The binder covers a patch of strands and glycine-rich loops on a DUF3617 family protein from Sphingomonadales, a surface that mixes hydrophobic side chains with polar and charged ones. The binder is an antibody Fv, with residues numbered sequentially along each chain. Every structure and binding effect described here is computed, not measured.

Target sequence: MTSKLPFAVTAFAAALSAATPAAAAPLSTWYGRYAYSESLGRIGGAPGEGPAAFVDHVLTIGRNGCTLTRQGFQTNQRIRCTVTPQGQSAIVKFYAFDSGAARGPRFSRGQPLLTLTRSGPRLLTRWQGVTRMDGTRPTQVAFRRQ

Starting design: VH: QVQLQESGPGLVKPSETLSLTCTVSGGSISIGLYFWGWIRQPPGKGLEWIGSIFYDGPTNYNPSLKSRVTISVDTSKNQFSLKMNSMTAADTAVYYCARHHLKRVDKKKKIYPLFLDYWGQGTLVTVSS VL: QSALTQPPSVSGAPGQRVAISCTGSSAKVFGGSDVHWYQQLPRTAPKLLIYGNNKRPSGVPDRFSGSQSGTSASLVITGLQPEDEADYFCQSLDFSANAYVFGTGTKVTVL

This is the structural model for those sequences.
């Protein structure tokens, strides 16, 4: 009997196939209405007196698309957006202003505005293209699901 | 030193749209804690706030004018603009652009209402056939 | 649109004191919002005179002072000078309407 047994080359050709990247969560897992109230403090008077000023930021993601609204003290803006799931996160991207808002090259279509990460009942946001009314772009602001 | 300059037509026909631009020099329009506003003054009369815009696009309009006013900003040109539709003789006025400054007292975390710290020289707009 | 009411005119001789009132349409000047004052010399743009009720920008003489109490604010000019002849406007925020509101204006005449 010849010693020529065919070596079964164990084809591990798929053994080093990159671990399949975790599939991005479907867009529908991000559906919801999420709110964050930015406190600007009190206006006028002695400390602790006067009207309290707020800007309410509301992100809505659903079958009808994405909107980011900002309303309150000296502020009224509505942004139409798109959402791109990416791993455990999602990127909110600029699509258009509603008519009569800002014009010109302030935002490009597809520009990242916010990056979303889930944290229990809250949606943590990193601010990129948009700013709070205090002029900052925070790295972690919690929106609460409504 | 920040300076503001209005530009646009001095004569507008009834029912037409007014279009004005404010050019900002000596400073950037993109600085936070500023709003950029339009104010008008009919000859011999008082001041009326028209509306304001934040460089990031949020707007606020005088409720009595909101239906026919659009304010926009172009940060690449360091400019902001006013469009007012359906002009009538009652809209004849000197139009000013101005900067709203929000002043804060850090110790108390208090925000004062915006005051108008820089004004353009004004431009007369006459609405006449 | 809400308005802030001011007297149409006040007058005084050089060296005298004049006061200009600024009154809201409700129990408080727009819920206690701060009041600002502007001086408008003839054929010129308004210039900030007083902000935050009682603060003077650099370059404004100390004969100009402001105060706010309850339903009204006041601008006082002491030691009236000929160059003080101008129109004066108060301004505040109507917080409920989210709107900037100017006063009706006061002409100061120096006799």
């Amino acid at each position: 009997m010849t010693s020529k047994l065919p070596f079964a080359v164990t084809a591990f050709a798929a053994a080093l196939s990159a671990a399949t990247p975790a599939a991005a969560a479907p867009l529908s897992t991000w559906y919801g209405r999420y709110a964050y109230s930015e406190s600007l403090g009190r206006i006028g008077g002695a400390p602790g007196e006067g009207p309290a000023a707020f800007v309410d930021h509301v992100l809505t993601i659903g079958r009808n698309g994405c909107t980011l609204t900002r309303q309150g003290f000296q502020t009224n803006q509505r942004i139409r957006c798109t959402v791109t799931p990416q791993g455990q996160s999602a990127i909110v991207k600029f699509y258009a202003f509603d008519s009569g808002a800002a014009r010109g090259p302030r935002f490009s279509r597809g520009q990242p505005l916010l990056t979303l990460t889930r944290s229990g009942p809250r949606l943590l946001t990193r601010w990129q293209g948009v700013t709070r009314m205090d002029g900052t772009r925070p790295t972690q602001v919690a929106f609460r699901r409504q | 030193q920040v300076q503001l300059q209005e530009s646009g037509p001095g004569l507008v026909k009834p029912s037409e749209t007014l279009s004005l631009t404010c050019t900002v020099s000596g400073g950037s329009i993109s600085i936070g804690l500023y709003f950029w506003g339009w104010i008008r003054q009919p000859p011999g009369k008082g001041l009326e706030w028209i509306g304001s815009i934040f460089y990031d696009g949020p707007t606020n309009y005088n409720p009595s004018l909101k239906s026919r006013v659009t304010i926009s900003v172009d940060t690449s040109k360091n400019q902001f603009s006013l469009k007012m539709n359906s002009m009538t003789a009652a809209d004849t006025a000197v139009y000013y652009c101005a900067r709203h400054h929000l002043k804060r007292v850090d110790k108390k975390k208090k925000i004062y209402p915006l005051f108008l710290d820089y004004w353009g020289q004004g431009t007369l707009v006459t609405v006449s056939s | 649109q809400s308005a802030l009411t001011q007297p149409p005119s006040v007058s005084g001789a050089p060296g005298q004191r004049v006061a200009i009132s600024c009154t809201g349409s409700s129990a408080k000047v727009f819920g206690g919002s701060d009041v600002h004052w502007y001086q408008q010399l003839p054929r010129t743009a308004p210039k900030l005179l007083i902000y935050g009720n009682n603060k003077r920008p650099s370059g404004v003489p100390d004969r100009f002072s402001g105060s706010q109490s309850g339903t009204s604010a006041s601008l006082v000019i002491t030691g009236l000078q000929p160059e003080d002849e101008a129109d004066y406007f108060c301004q505040s925020l109507d917080f409920s309407a989210n709107a900037y509101v100017f006063g009706t204006g006061t002409k100061v005449t120096v006799l």

At the start, CDR-H2 lies against target R70, Q74 to Q77, T131 and M133. CDR-L3 meets target P51, A53 and G72 to Q74, while CDR-H3 reaches the stretch from L40 to G45. Each variant is made from, and compared with, the best design so far, called the parent.

Light-chain G31T leaves predicted target engagement comparable to the parent's. This CDR-L1 glycine grazes target G50 and P51, and threonine only brushes P51. The added side chain apparently finds little to rest against, and glycine stays.

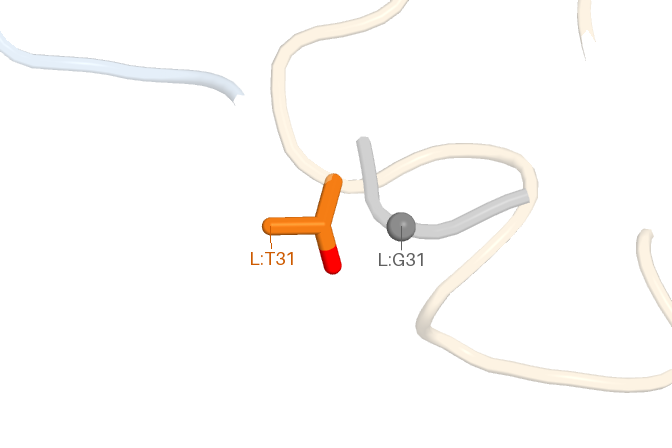
Light-chain G31T, with the old side chain gray and the new one orange; target residues, blue in close-ups, are too distant to be drawn here. Each close-up shows one of several predicted models, with close polar atoms joined by dashes; only those that persist from model to model count as bonds in the text.

With light-chain S33L in place, the binder is predicted to bind better. Serine at this CDR-L1 position only skims target I43 and P51, whereas leucine settles against both. They offer a small hydrophobic surface, which a longer, nonpolar side chain probably shields from water more fully. S33L is carried forward.

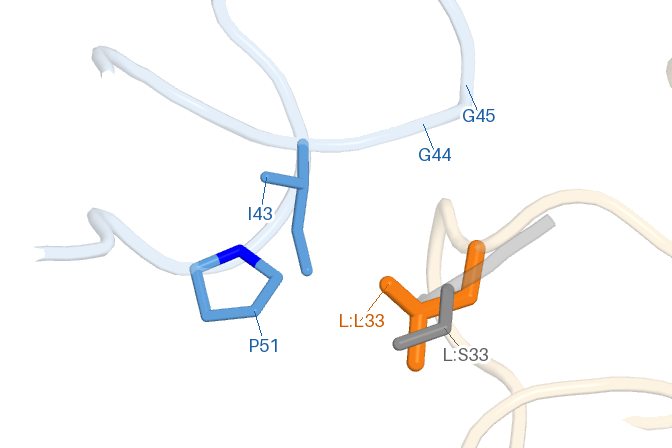
Light-chain S33L with target I43, G44, G45 and P51.

Heavy-chain T59S is a predicted setback. In CDR-H2, threonine pairs backbone to backbone with target N76, and each residue's side chain also hydrogen-bonds to the other's backbone. Serine keeps only the backbone pairing. Both residues carry a hydroxyl, so threonine's methyl group may be what holds the local geometry in place. Threonine is retained.

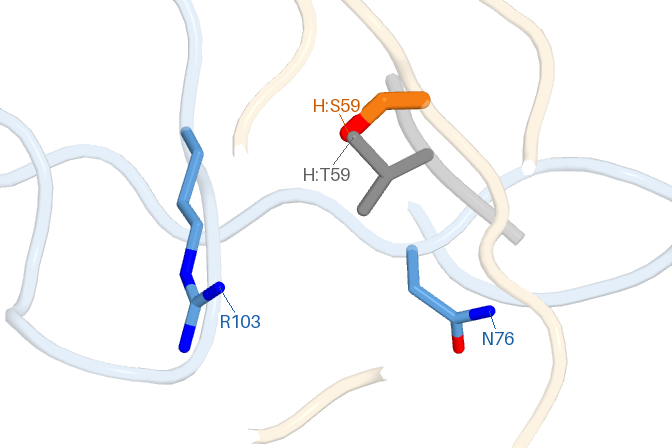
Heavy-chain T59S with target N76 and R103.

With heavy-chain T59K applied, binding is expected to be greatly reduced. The parent's hydrogen bonds to target N76 cannot be followed into this variant, because it yields no reliable model of the complex. Lysine has neither the hydroxyl nor the branching of threonine, so this result, like the serine one, suggests a closely fitted site.

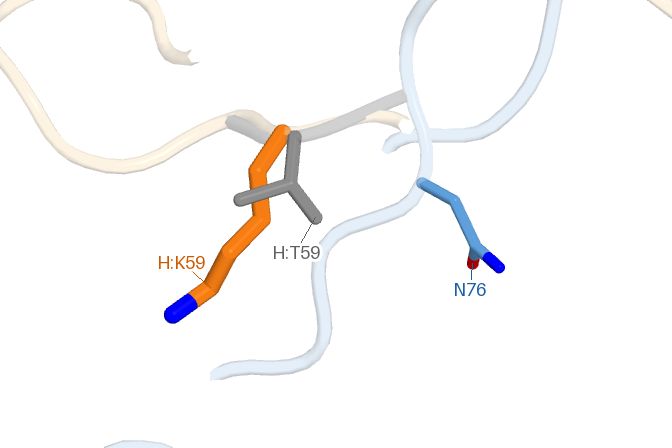
Heavy-chain T59K with target N76.

Heavy-chain G57L reduces predicted engagement relative to the parent. The CDR-H2 glycine lies at the edge of contact with target Q77. Leucine leans on target M133 instead, but the binder shifts: heavy-chain T59 loses hydrogen bonds to the target's N76 backbone, and heavy-chain N60 no longer rests on target Q74. The new hydrophobic contact seems a poor exchange for these, and the mutation is dropped.

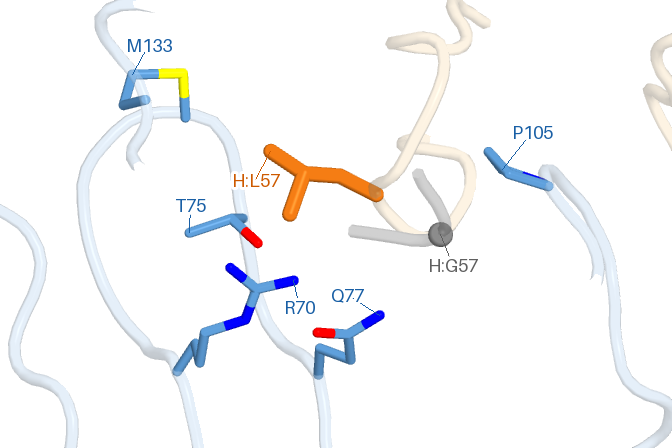
Heavy-chain G57L with target R70, T75, Q77, P105 and M133.

With light-chain D34E in place, the binder is modelled as binding about as well as the parent. The CDR-L1 aspartate sits against target G44 and hydrogen-bonds to the G45 backbone, while the longer glutamate simply lies against G45. A backbone hydrogen bond between heavy-chain V73 and target R103 also goes. Neither bond appears decisive, and aspartate stays.

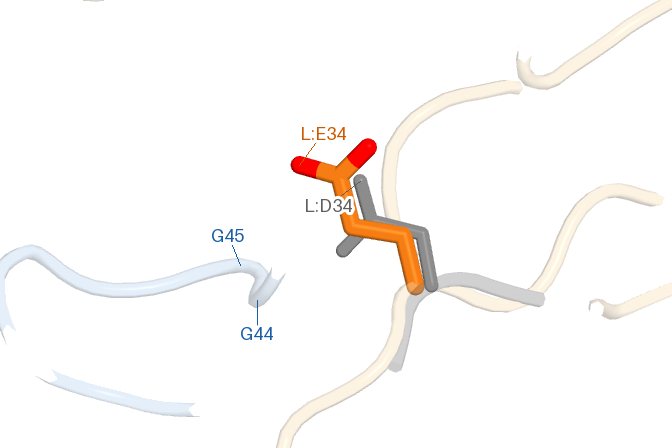
Light-chain D34E with target G44 and G45.

Light-chain Y100I comes out as a neutral change in the prediction. The CDR-L3 tyrosine rests on target Q74 and hydrogen-bonds to it, whereas isoleucine scarcely reaches it. Light-chain F95 also loses its packing with target F73, and heavy-chain V73 its backbone bond with target R103. A new hydrogen bond from the heavy-chain Y55 backbone to target R106 may compensate, though the contacts do not fully explain the tolerance. The parent is unchanged.

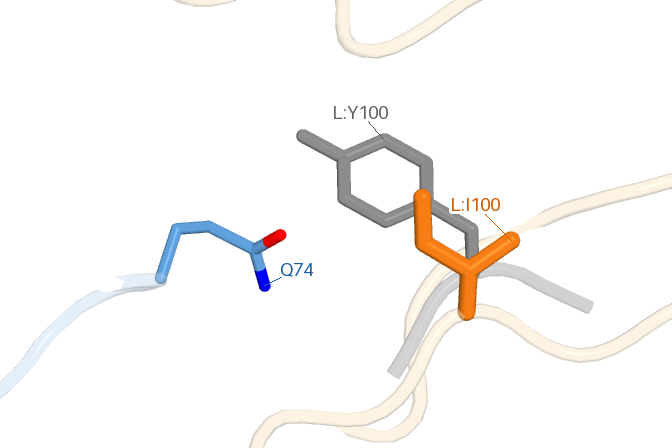
Light-chain Y100I with target Q74.

With light-chain N98R applied, predicted binding falls sharply. This CDR-L3 asparagine hydrogen-bonds to the backbone of target G72 and Q74, and to the Q74 side chain. The arginine variant cannot be placed on the target with confidence. A compact amide can both donate and accept hydrogen bonds at close range, which probably suits this loop far better than a long, charged donor.

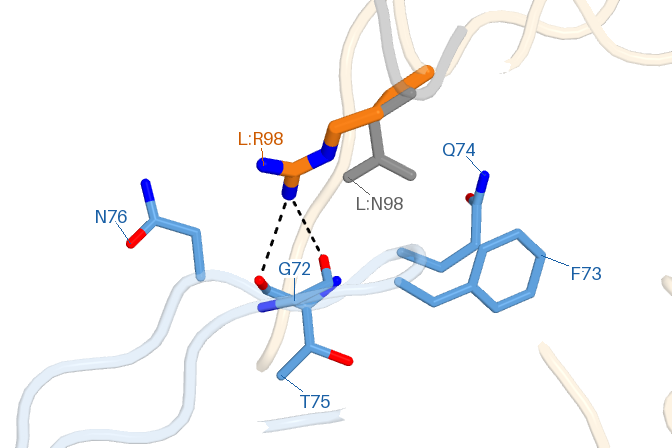
Light-chain N98R with target G72, F73, Q74, T75 and N76.

Heavy-chain Y55T has little effect on computed engagement. The CDR-H2 tyrosine lies against target R106. With threonine, that contact gives way to a hydrogen bond from the binder's backbone to R106, and neighbouring heavy-chain F54 gains contact with target M133. The exchange appears roughly even, and the variant is not kept.

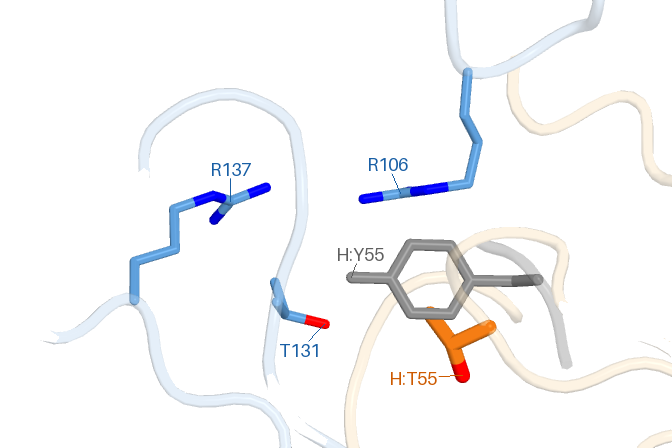
Heavy-chain Y55T with target R106, T131 and R137.

With heavy-chain Y55F in place, the binder is predicted to bind far better. Phenylalanine also trades packing against target R106 for a backbone hydrogen bond to it, but adds contact with target T131. Nearby, heavy-chain L33 pairs its backbone with that of target M133 and meets D134, while heavy-chain F54 reaches target R132. Contacts from heavy-chain S72 and V73 to target R103 are lost, as is the hydrogen bond from light-chain Y100 to target Q74.

Threonine makes the R106 bond without benefit, so the likelier explanation is that a ring freed of its hydroxyl can nestle against T131 and bring the binder closer to that target loop. Y55F joins S33L in the parent.

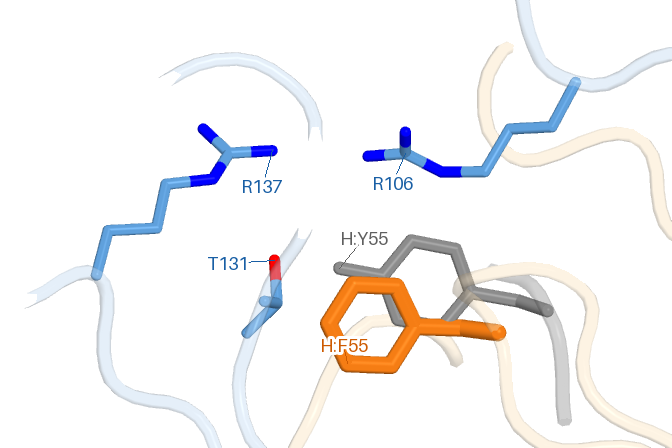
Heavy-chain Y55F with target R106, T131 and R137.

Heavy-chain G57Y greatly reduces predicted engagement. Where glycine just skirts target Q77, tyrosine hydrogen-bonds to R70 and presses against R70 and T75. Heavy-chain D56 gains contacts with target R106 and T131 while losing V130, and heavy-chain P113 meets target I43. However, heavy-chain L33 loses its backbone bond to target M133, and heavy-chain F54 leaves R132. The hold on that loop may matter more than the added contacts.

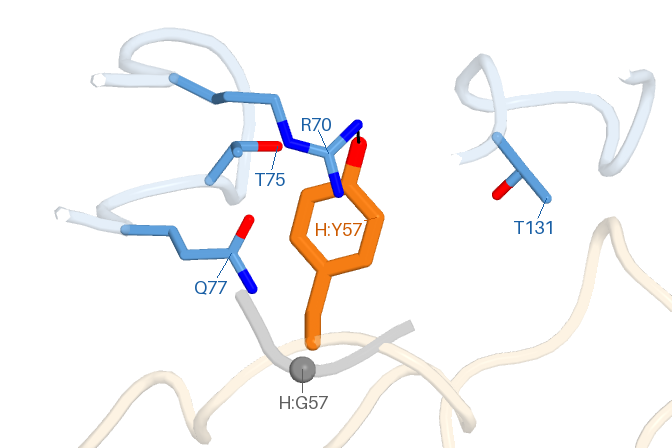
Heavy-chain G57Y with target R70, T75, Q77 and T131.

With heavy-chain D56R applied, binding is expected to be much weaker. In the parent, this CDR-H2 aspartate forms salt bridges with target R70 and R106, lies against V130 and T131, and hydrogen-bonds to the T131 backbone, while its own backbone bonds to Q77. No dependable binding arrangement emerges for arginine. A larger, positive side chain between the target's arginines would probably both crowd and repel them.

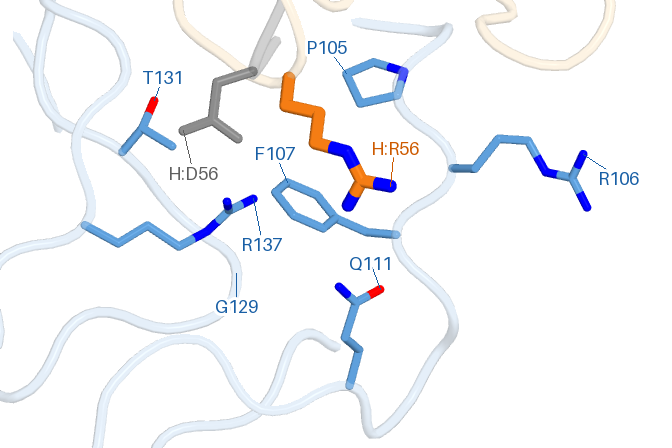
Heavy-chain D56R with target P105, R106, F107, Q111, G129, T131 and R137.

Heavy-chain N60P is a large predicted setback. The CDR-H2 asparagine touches target Q74 and hydrogen-bonds to it, whereas the proline variant's position on the target is uncertain. Proline removes the side-chain amide and constrains the backbone, which could also disturb the adjacent pairing of heavy-chain T59 with target N76. Asparagine stays.

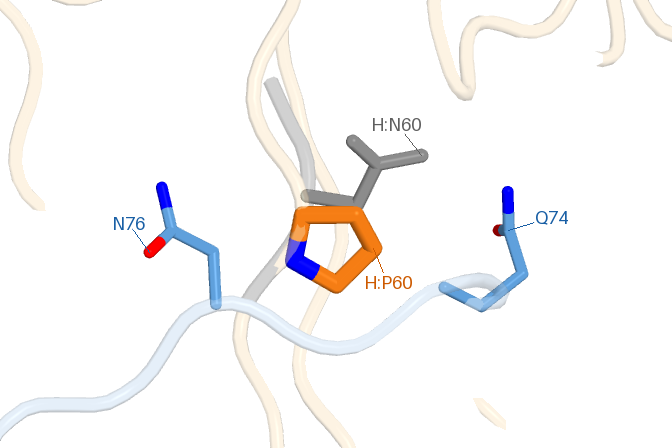
Heavy-chain N60P with target Q74 and N76.

With heavy-chain P113D applied, predicted binding is enhanced. This CDR-H3 proline has no consistent target contact in the parent, and aspartate only brushes target G44. The gains lie elsewhere: heavy-chain K110 hydrogen-bonds to the backbone of target S39, heavy-chain L114 meets target Q74, and light-chain F95 meets target A53. Replacing proline may let the loop settle differently, although this variant cannot show whether the charge matters. P113D is carried forward.

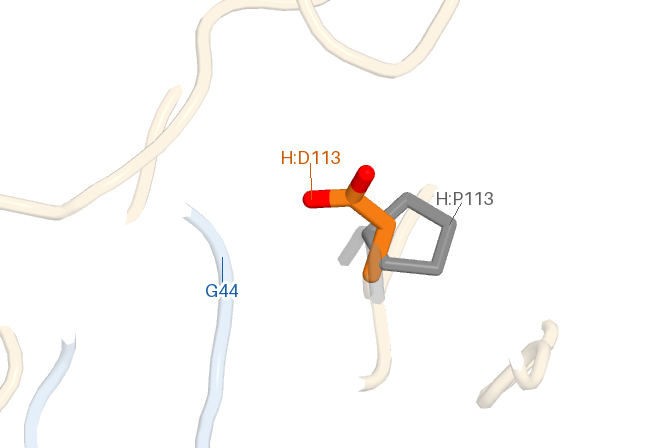
Heavy-chain P113D with target G44.

Heavy-chain G57D leaves computed engagement far below the parent's. Glycine lightly touches target Q77 and P105, while aspartate finds no lasting partner and the binder moves. Heavy-chain L33, F54 and F55 lose their respective contacts with target M133, R132 and T131. With aliphatic, aromatic and acidic replacements all faring worse, CDR-H2 probably depends on glycine's small size or backbone freedom here.

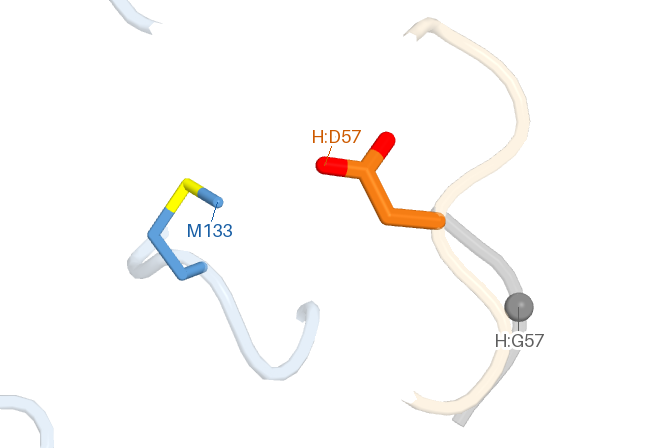
Heavy-chain G57D with target M133, the old binder laid onto the new pose.

The best design overall combines light-chain S33L with heavy-chain Y55F and P113D. It is predicted to bind far better than the starting design, and its interface is modelled with confidence.

Final design: VH: QVQLQESGPGLVKPSETLSLTCTVSGGSISIGLYFWGWIRQPPGKGLEWIGSIFFDGPTNYNPSLKSRVTISVDTSKNQFSLKMNSMTAADTAVYYCARHHLKRVDKKKKIYDLFLDYWGQGTLVTVSS VL: QSALTQPPSVSGAPGQRVAISCTGSSAKVFGGLDVHWYQQLPRTAPKLLIYGNNKRPSGVPDRFSGSQSGTSASLVITGLQPEDEADYFCQSLDFSANAYVFGTGTKVTVL

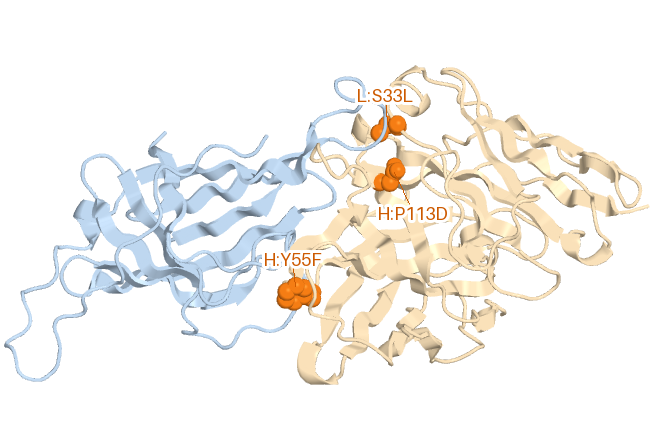
The whole final complex, with the target pale blue, the binder pale orange and the side chains that differ from the start as orange spheres.

Against this target, the predictions favor a closely fitted polar core. That means an acidic heavy-chain D56 facing target R70, a branched, hydroxyl-bearing heavy-chain T59 along target N76, and short amides at heavy-chain N60 and light-chain N98 around target Q74. Glycine at heavy-chain 57 appears to let CDR-H2 make its share of these contacts while the binder also holds the target's T131 to D134 loop.

Around that core, they favor nonpolar side chains that reach nearby surface: phenylalanine at heavy-chain 55 against target T131, and leucine at light-chain 33 against target I43 and P51. They also prefer aspartate to proline at heavy-chain 113, where CDR-H3 runs along the target's S39 to P47 stretch. Light-chain positions 31, 34 and 100 tolerate the mutations tried without gaining from them. The changes to avoid, on these predictions, are long positive side chains at heavy-chain 56 and 59 or light-chain 98, serine at heavy-chain 59, proline at heavy-chain 60, and a side chain at heavy-chain 57, even one that makes new contacts of its own.